User: The target is a DUF4250 domain-containing protein from Bacteroidales: MLPEIKGEKYMTVLPEDPMILFSFINTKLRDNYVSLDELCDDMHISKADLVAKLGSVGFEYNPQQNKFW

The starting antibody Fv, with H: and L: marking its sequentially numbered chains and target residues left unprefixed, is: VH: QVQLVQSGAEVKKPGSSVKVSCKASGGSSSDIFIHWVRQAPGQGLEWMGIIYLSKGITYYNQRFKGRVTITADESTSTAYMELSSLRSEDTAVYYCARPGVDDRQPFILGVWGQGTLVTVSS VL: DIVMTQTPLSLSVTPGQPASISCRSSQSIPDIDGIYFLHWYLQKPGQSPQLLIYEVSNRASGVPDRFSGSGSGTDFTLKISRVEAEDVGVYYCMQVYQAPATFGQGTKLEIK

Predicted structure:
Amino acid sequence: MLPEIKGEKYMTVLPEDPMILFSFINTKLRDNYVSLDELCDDMHISKADLVAKLGSVGFEYNPQQNKFW
Amino acid sequence: QVQLVQSGAEVKKPGSSVKVSCKASGGSSSDIFIHWVRQAPGQGLEWMGIIYLSKGITYYNQRFKGRVTITADESTSTAYMELSSLRSEDTAVYYCARPGVDDRQPFILGVWGQGTLVTVSS
Amino acid sequence: DIVMTQTPLSLSVTPGQPASISCRSSQSIPDIDGIYFLHWYLQKPGQSPQLLIYEVSNRASGVPDRFSGSGSGTDFTLKISRVEAEDVGVYYCMQVYQAPATFGQGTKLEIK
């Protein structure tokens, strides 16, 4: 039996390209989540890393519209 | 009824540049993404790049790096594509395209311009 | 770059008969948490391309239900259950999983 493998969390694979990542995250925020915190908690994504990656190309999170822009 | 209207056909000599415009109308959105896609005569579609109009953020197909520049004038909802150092192989119809008004996915191209023929000949 | 390969490159179909177009990618195009990165376009003669199917299987607005899409991984298929004269044109698949976005080389559908 391999309990460590079975119990190990599997990280969600995200698109590496920033423009494709932007598209993916905004679709999820539109359809499935009311906030970036909820998305990051549920999908096991580092919010800081996500914000930094999208920010490196100029995208910022707008909490009022619940999307990157 | 979102529309994209492009500038007219151009005939250019090798080594020169061309700048094609694409005006978005009929939508109310502040979040306009414009793609540029070209099609050489009798050939398929080739993606060139994208711009987010409000921030001027661009992403280019690296095949065209150094030769393509995409810019925007947010006040007129117009994107521009400039291709420099033209060669005969750049003869193509150049399309602009964008996502639909309610789509947060910038790569689903629901609206297309009419196309602009650029002919490069000596 | 992800290369998209369409087969066949040309189809001649009797009206009322089915058609099937294959699109194969050089790398897996995953779905990620229900988000899909493969779309289909139709370019009718003398026209700009138009969106036909988005996210593998969803018909764009105004697209008849005789069009359907399916597939996963490296293999995607567009089907037309009964070809009509208005379906003539070139069909392109497009991946948007990895930049640069890339199209298949196109499948020309003709009536005959």
């Amino acid at each position: 039996m391999l309990p460590e493998i079975k119990g190990e969390k599997y990280m969600t694979v995200l698109p590496e390209d920033p423009m494709i990542l932007f598209s993916f995250i905004n679709t999820k925020l539109r359809d499935n989540y009311v906030s970036l915190d909820e998305l990051c908690d549920d999908m096991h994504i580092s919010k800081a890393d996500l914000v930094a990656k999208l920010g490196s190309v100029g995208f910022e999170y707008n909490p009022q519209q619940n999307k990157f822009w | 009824q979102v529309q994209l209207v492009q500038s007219g056909a151009e005939v250019k000599k090798p080594g020169s540049s061309v700048k094609v415009s694409c005006k978005a109308s009929g939508g109310s959105s502040s979040d306009i993404f414009i793609h540029w896609v070209r099609q050489a005569p009798g050939q398929g579609l080739e993606w060139m790049g994208i711009i987010y109009l409000s921030k001027g953020i661009t992403y280019y197909n690296q095949r065209f790096k150094g030769r393509v520049t995409i810019t925007a004038d947010e006040s007129t909802s117009t994107a521009y594509m400039e291709l420099s150092s033209l060669r005969s192989e750049d003869t193509a119809v150049y399309y602009c395209a964008r996502p639909g008004v309610d789509d947060r996915q910038p790569f689903i191209l629901g609206v297309w311009g009419q196309g602009t023929l650029v002919t490069v000949s000596s | 770059d992800i290369v998209m390969t369409q087969t066949p490159l040309s189809l001649s179909v009797t009206p009322g008969q089915p058609a099937s177009i294959s699109c194969r990618s050089s790398q897996s195009i995953p779905d990620i948490d229900g988000i899909y990165f493969l779309h289909w376009y139709l370019q009718k003669p003398g026209q700009s391309p138009q969106l036909l199917i988005y996210e593998v299987s969803n018909r764009a607005s105004g697209v008849p239900d005789r069009f359907s899409g399916s597939g996963s991984g490296t293999d995607f298929t567009l089907k037309i259950s009964r070809v009509e004269a208005e379906d003539v044109g070139v069909y392109y698949c497009m991946q948007v999983y990895q930049a640069p976005a890339t199209f298949g080389q196109g499948t020309k559908l003709e009536i005959k």

Advisor: All structures and binding effects here are computed predictions, not experimental measurements.

User: H:Gln105 grazes Ser23, Thr27 and Arg30, while L:Asp33 touches Met43 and forms a salt bridge and backbone hydrogen bond with Lys28. Are H:Gln105→Arg and L:Asp33→Ala likely to make the binder stickier?

Advisor: Yes, it is predicted to be stickier, and this mutant becomes the incumbent. H:Arg105 rests against Thr27, and L:Ala33 keeps only the backbone bond. H:Tyr59 gains a hydrogen bond to Asp17, while L:Phe37 leaves Ile20. The salt bridge seems dispensable, though neither mutation can be credited alone.

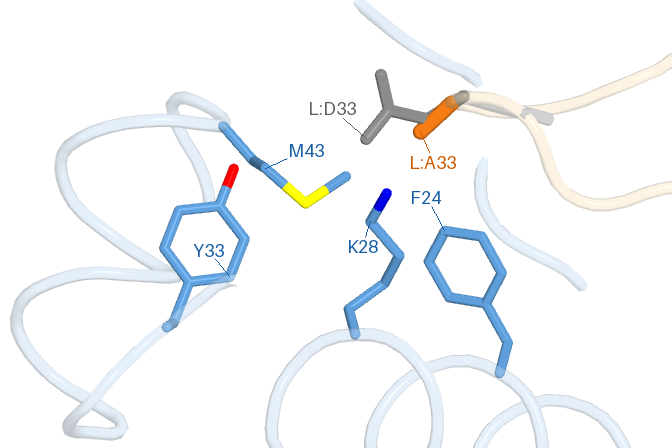
L:Asp33→Ala near Phe24, Lys28 and Met43, with the old side chain gray, the new one orange and target residues blue. Each close-up shows one of several predicted models, with close polar atoms joined by dashes; the text counts only contacts that most of the models share.

User: H:Ile57 lies against Gly58 and Phe59, and L:Phe37 against Pro15. How do H:Ile57→Val and L:Phe37→Asp affect recognition?

Advisor: Predicted recognition suffers badly, so the incumbent stays. No reliable bound arrangement emerges, leaving the new contacts unknown. Placing a carboxylate beside nonpolar Pro15 is plausibly costly.

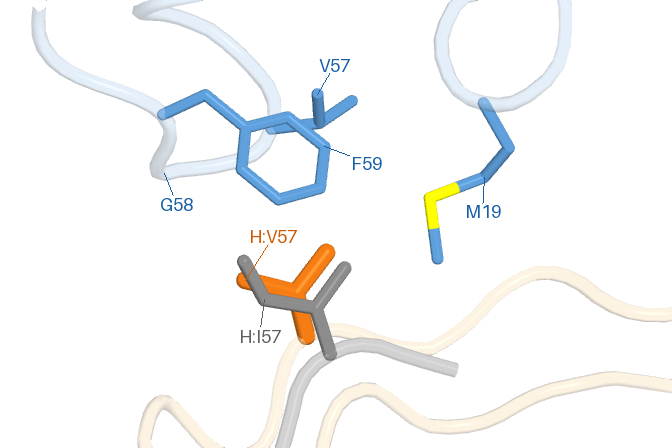
H:Ile57→Val beside Met19, Val57, Gly58 and Phe59.

User: H:Asp31 pairs with Lys67, and H:Arg105 touches Thr27. Would binding be better or worse after H:Asp31→Glu and H:Arg105→His?

Advisor: Worse, according to the prediction. H:Glu31 keeps the salt bridge and lies against Lys67, and H:His105 still meets Thr27, so the contacts don't explain the decline.

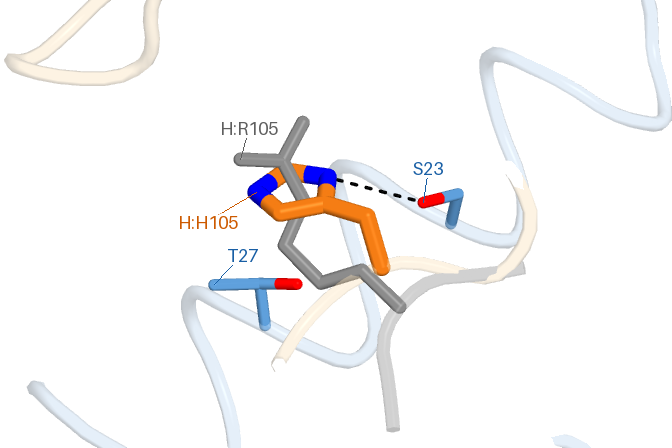
H:Arg105→His beside Ser23 and Thr27.

User: L:Ala33 has its backbone bond to Lys28, and L:Phe37 touches Pro15. Does binding survive L:Ala33→Gln and L:Phe37→Met intact?

Advisor: No, it is predicted to weaken sharply. L:Gln33 keeps the bond and adds packing with Phe24, Lys28 and Met43, but L:Met37 only skims Pro15 and Ile20. A flexible chain may replace the flat ring poorly.

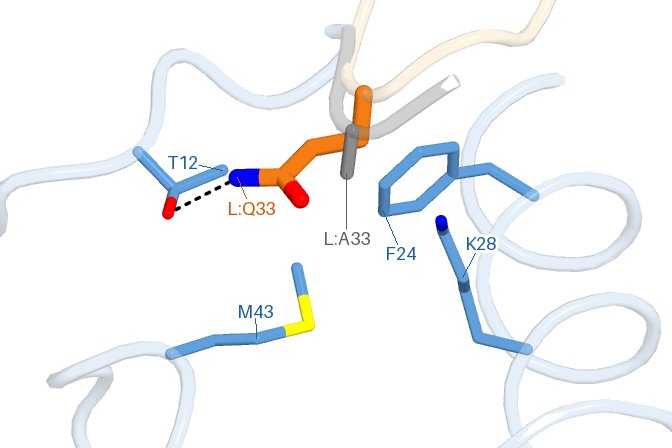
L:Ala33→Gln among Thr12, Phe24, Lys28 and Met43.

User: H:Ile57 sits on Gly58 and Phe59, and L:Val96 just reaches Ile20. How would H:Ile57→Leu and L:Val96→Tyr change the interaction?

Advisor: They are expected to weaken it greatly. H:Leu57 adds Val57, while L:Tyr96 still hardly meets Ile20. H:Tyr59 loses its Asp17 bond, H:Pro106 leaves Phe22 and L:Phe37 leaves Pro15, suggesting that the new shapes unsettle the surrounding fit.

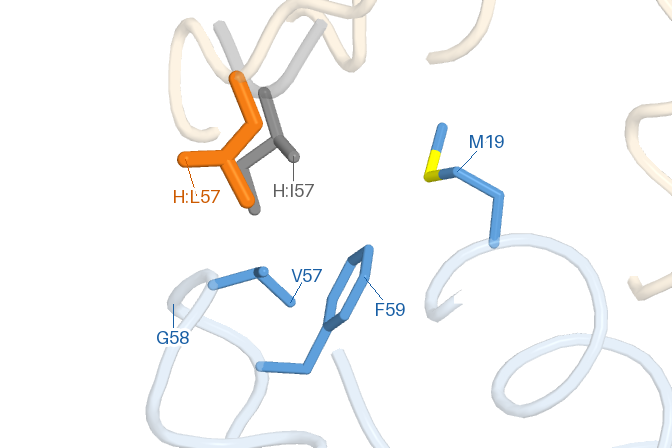
H:Ile57→Leu beside Met19, Val57, Gly58 and Phe59.

User: H:Ile50 contacts Met19, and L:Phe37 contacts Pro15. Are H:Ile50→Leu and L:Phe37→Trp likely to make the binder stickier?

Advisor: No, it is predicted to be much less sticky. H:Leu50 retains Met19, and L:Trp37 spans Pro15, Ile20 and Phe24. H:Arg105 bonds to Thr27 but nears the positive Arg30, and L:Ala99 loses its backbone bond to Asp17. The larger ring may shift how the target sits.

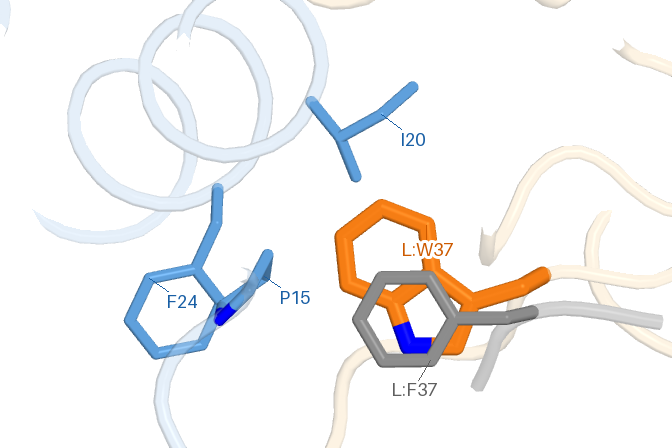
L:Phe37→Trp beside Pro15, Ile20 and Phe24.

User: H:Arg104 brushes Arg30, while L:Ala99 touches Asp17 and makes a backbone hydrogen bond to it. What do H:Arg104→Pro and L:Ala99→Met do to recognition?

Advisor: Predicted recognition improves, making this mutant the incumbent. H:Pro104 still only brushes Arg30, while L:Met99 keeps both Asp17 contacts and reaches Ile20. L:Phe37 regains Ile20 and H:Phe107 meets Ser23, although H:Tyr59 loses its Asp17 bond and H:Arg105 nears Arg30. Better burial of Ile20, a stiffer CDR-H3, or both could be responsible.

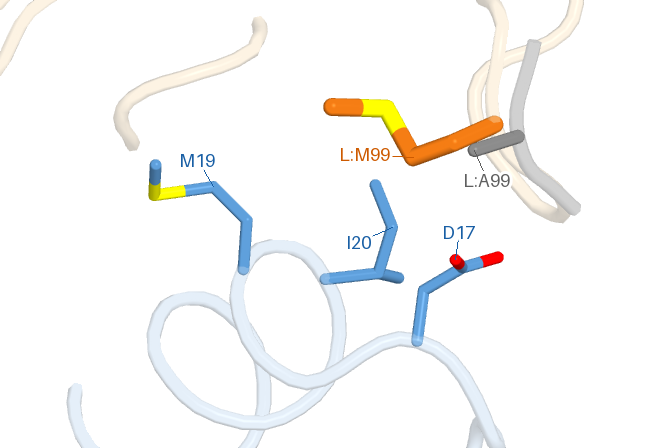
L:Ala99→Met beside Asp17, Met19 and Ile20.

User: H:Asp31 pairs with Lys67, and H:Phe107 covers Met19, Ile20 and Ser23. Would binding be better or worse after H:Asp31→Trp and H:Phe107→Leu?

Advisor: Far worse, as modelled. H:Trp31 lies along Lys67, Phe68 and Trp69 but cannot form the salt bridge, and H:Leu107 reaches only Ile20. Losing both a charge pair and aromatic cover over the target helix probably outweighs the added packing.

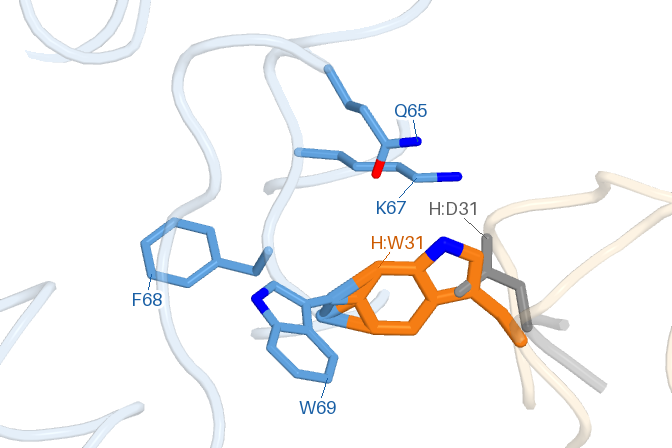
H:Asp31→Trp near Gln65, Lys67, Phe68 and Trp69.

User: H:Phe33 rests on Phe22, and H:Pro104 grazes Arg30. Does binding survive H:Phe33→Ile and H:Pro104→Asp intact?

Advisor: No, computed binding weakens greatly. H:Ile33 has no lasting contact, H:Asp104 forms a salt bridge with Arg30, and L:Met99 loses its Asp17 bond. The new charge pair apparently cannot offset the accompanying changes, perhaps including a looser loop without proline.

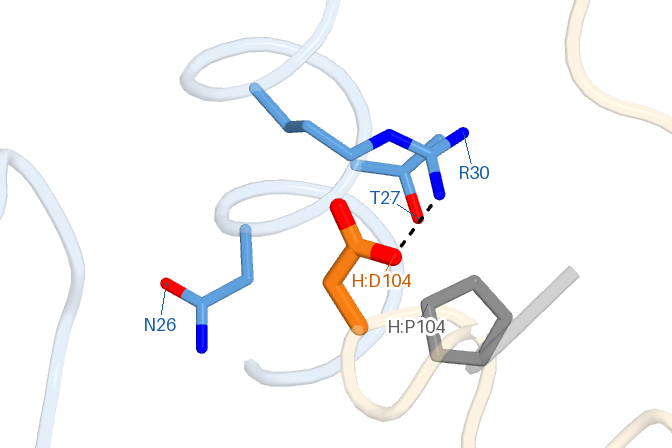
H:Pro104→Asp near Asn26, Thr27 and Arg30, with the old binder superimposed on the new pose.

User: H:Tyr59 skims Met19, and L:Ile32 nestles among Val13, Leu14, Pro15 and Phe24. How would H:Tyr59→Met and L:Ile32→Phe change the interaction?

Advisor: They would weaken it severely, by prediction. H:Met59 settles against Met19 and L:Phe32 keeps all those neighbours, while H:Phe107 leaves Ser23. These contacts don't account for so large a drop.

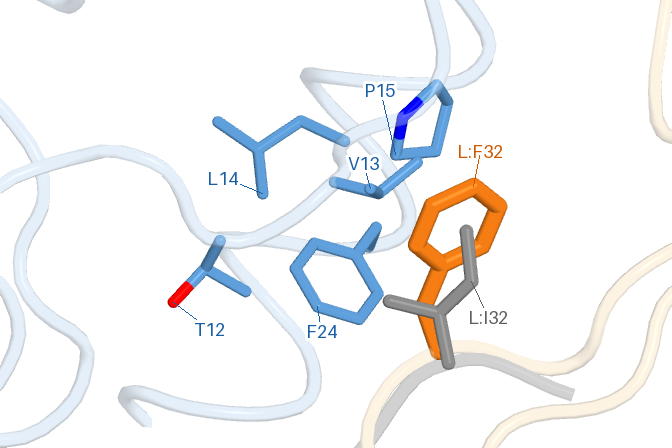
L:Ile32→Phe among Val13, Leu14, Pro15 and Phe24.

User: With L:Ile32 in that same patch and L:Val96 just reaching Ile20, are L:Ile32→Phe and L:Val96→Trp likely to make the binder stickier?

Advisor: No, it is expected to be far less sticky. L:Trp96 meets Ile20 and Ser23, but L:Phe32 retains only Pro15 and Phe24. L:Phe37 leaves Pro15, and L:Met99 loses its Asp17 bond. The bulkier rings may keep the light chain from seating closely.

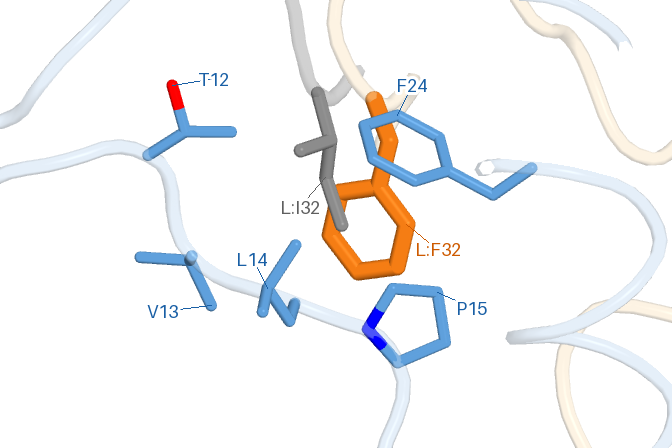
L:Ile32→Phe beside Thr12, Val13, Leu14, Pro15 and Phe24.

User: H:Ile57 touches Gly58 and Phe59, and H:Pro104 brushes Arg30. What is the effect of H:Ile57→Val and H:Pro104→Thr on recognition?

Advisor: Modelled recognition suffers. H:Val57 trades Gly58 for Val57. H:Thr104 touches Asn26 and hydrogen-bonds with Thr27 and Arg30, and H:Asp102 pairs with Arg30. These polar contacts may not repay the cost of shedding water, or of losing proline's rigidity and isoleucine's reach.

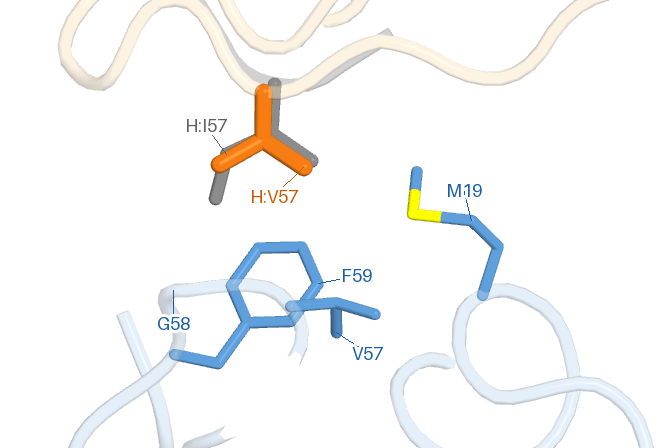
H:Ile57→Val near Met19, Val57, Gly58 and Phe59.

User: H:Ser29 has no stable target contact, and H:Pro106 lies on Phe22 and Ser23. Would binding be better or worse after H:Ser29→Lys and H:Pro106→Val?

Advisor: Better, in the prediction, and this mutant becomes the incumbent. H:Lys29 also lacks a stable contact. H:Val106 keeps Phe22 and makes a backbone hydrogen bond to Ser23. H:Pro104 gains its own backbone bond to Ser23 and settles on Asn26 and Thr27, while H:Phe107 leaves Ser23. Valine has the backbone NH that proline lacks, which may help seat the loop on the helix, though a contribution from H:Lys29 cannot be excluded.

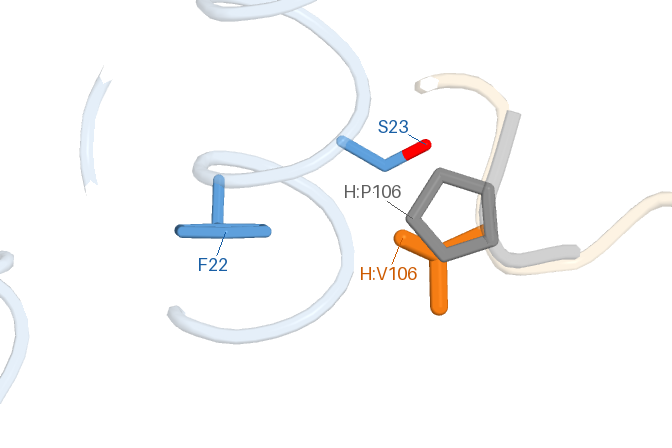
H:Pro106→Val beside Phe22 and Ser23.

User: H:Phe33 touches Phe22, and H:Tyr52 lies against Phe59 and Trp69. Does binding survive H:Phe33→Ile and H:Tyr52→Pro intact?

Advisor: Yes, predicted binding is about the same, so the incumbent stays. H:Ile33 switches to Trp69, and H:Pro52 keeps Phe59 and Trp69. H:Asp31 and H:Ser54 gain hydrogen bonds to Trp69, which may compensate for the missing rings.

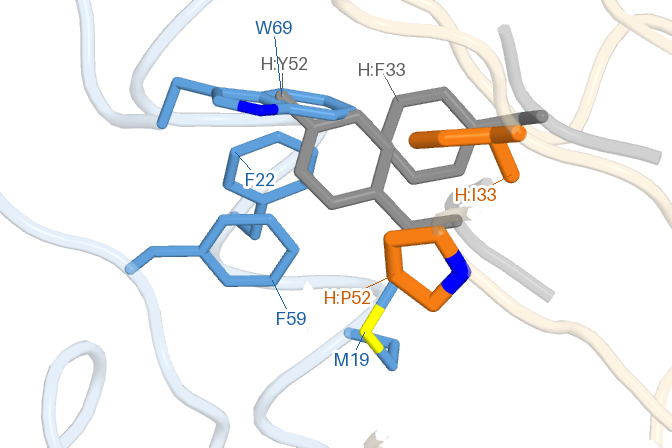
H:Tyr52→Pro and H:Phe33→Ile near Met19, Phe22, Phe59 and Trp69.

User: H:Asp31 pairs with Lys67, and H:Phe33 meets Phe22. How would H:Asp31→Trp and H:Phe33→Asp change the interaction?

Advisor: They are predicted to weaken it greatly. H:Trp31 rests on Trp69, H:Tyr52 trades Trp69 for Phe22, and H:Asp33 finds no steady partner. Losing the Lys67 salt bridge and putting a charge near aromatic residues probably both hurt, despite a new pairing of H:Asp103 with Arg30.

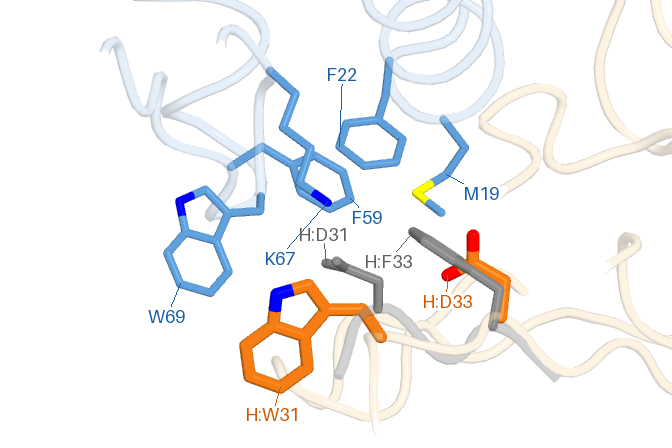
H:Asp31→Trp and H:Phe33→Asp near Phe22, Phe59, Lys67 and Trp69.

User: H:Phe33 contacts Phe22, and L:Ile32 contacts Val13, Leu14, Pro15 and Phe24. Are H:Phe33→Tyr and L:Ile32→Met likely to make the binder stickier?

Advisor: No, it is predicted to be less sticky. Both replacements keep their partners, and H:Tyr59 engages Asp17 and Met19. However, H:Val106 leaves Phe22 and L:Phe37 leaves Pro15, so even these conservative mutations may disturb nearby packing.

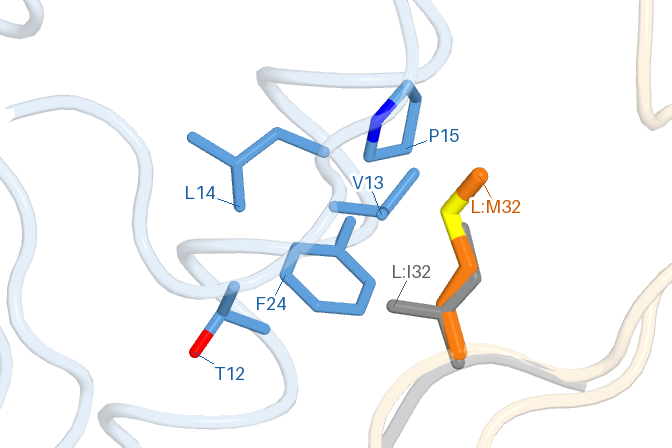
L:Ile32→Met among Val13, Leu14, Pro15 and Phe24.

User: H:Val106 touches Phe22 and bonds to Ser23, while L:Phe37 covers Pro15 and Ile20. How do H:Val106→Lys and L:Phe37→Tyr affect recognition?

Advisor: Computed recognition suffers heavily. H:Lys106 keeps both contacts and leans on Ser23, but L:Tyr37 only skims Pro15, Ile20 and Phe24, and L:Met99 loses its Asp17 bond. The added hydroxyl, the added charge, or both may suit these largely nonpolar surroundings poorly.

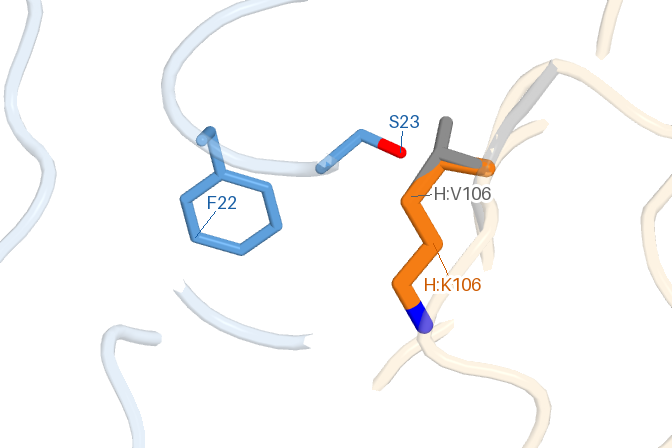
H:Val106→Lys beside Phe22 and Ser23.

User: H:Phe107 covers Met19 and Ile20, and L:Ile32 meets Val13, Leu14, Pro15 and Phe24. Would binding be better or worse after H:Phe107→Thr and L:Ile32→Trp?

Advisor: Much worse, as predicted. H:Thr107 merely grazes Ser23. L:Trp32 hydrogen-bonds to the Val13 backbone and keeps the other neighbours, while L:Phe37 leaves Pro15. Removing the ring from Met19 and Ile20 is a likely cost, possibly compounded by crowding in CDR-L1.

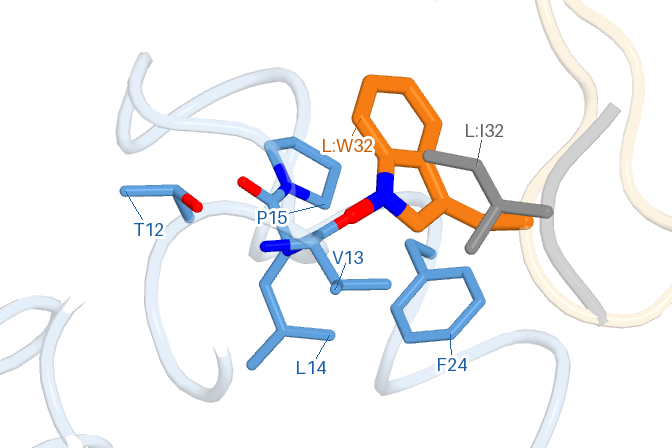
L:Ile32→Trp among Val13, Leu14, Pro15 and Phe24.

User: Which design comes out best overall?

Advisor: The incumbent carrying H:Ser29→Lys, H:Arg104→Pro, H:Gln105→Arg, H:Pro106→Val, L:Asp33→Ala and L:Ala99→Met. It is predicted to bind far better than the start, with a confidently modelled interface.

Its sequence is: VH: QVQLVQSGAEVKKPGSSVKVSCKASGGSKSDIFIHWVRQAPGQGLEWMGIIYLSKGITYYNQRFKGRVTITADESTSTAYMELSSLRSEDTAVYYCARPGVDDPRVFILGVWGQGTLVTVSS VL: DIVMTQTPLSLSVTPGQPASISCRSSQSIPDIAGIYFLHWYLQKPGQSPQLLIYEVSNRASGVPDRFSGSGSGTDFTLKISRVEAEDVGVYYCMQVYQMPATFGQGTKLEIK

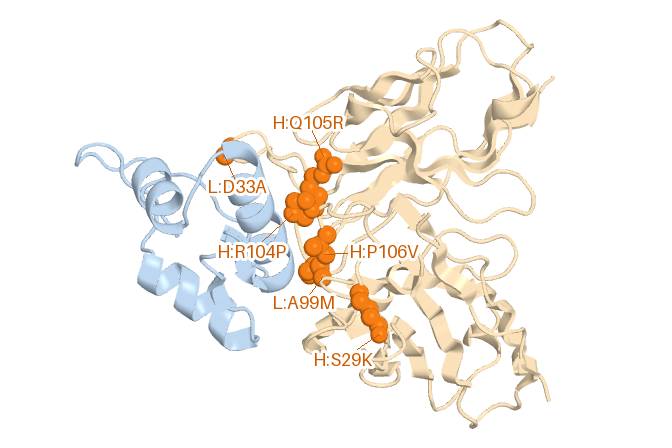
The whole final complex, with the target pale blue, the binder pale orange and side chains that differ from the start as orange spheres.

User: What does this target want from a binder?

Advisor: The predictions favor closely fitted nonpolar side chains along the target helix and its preceding loop. L:Ile32 fits against Val13, Leu14, Pro15 and Phe24, while L:Phe37, L:Met99 and H:Phe107 surround Ile20. H:Ile50 and H:Phe107 cover Met19, and L:Ala33 and L:Ile35 meet Phe24 and Lys28. In CDR-H3, they favor H:Pro104 and H:Val106, both making backbone bonds to Ser23, with H:Arg105 on Thr27.

Toward the target's C-terminus, they favor the short acidic H:Asp31 opposite Lys67 and the branched H:Ile57 on Gly58 and Phe59. The unvaried H:Lys55 bonds to the backbones of Gly58 and Trp69. H:Phe33 and H:Tyr52 supply aromatic packing, though isoleucine and proline together do about as well.

The predictions discourage replacing L:Phe37, shrinking H:Phe107, putting large rings in place of L:Ile32 or L:Val96, and giving up the Lys67 salt bridge. Extra contacts, including salt bridges to Arg30, do not ensure a gain. Because the mutations come in pairs, these preferences at single positions remain inferences.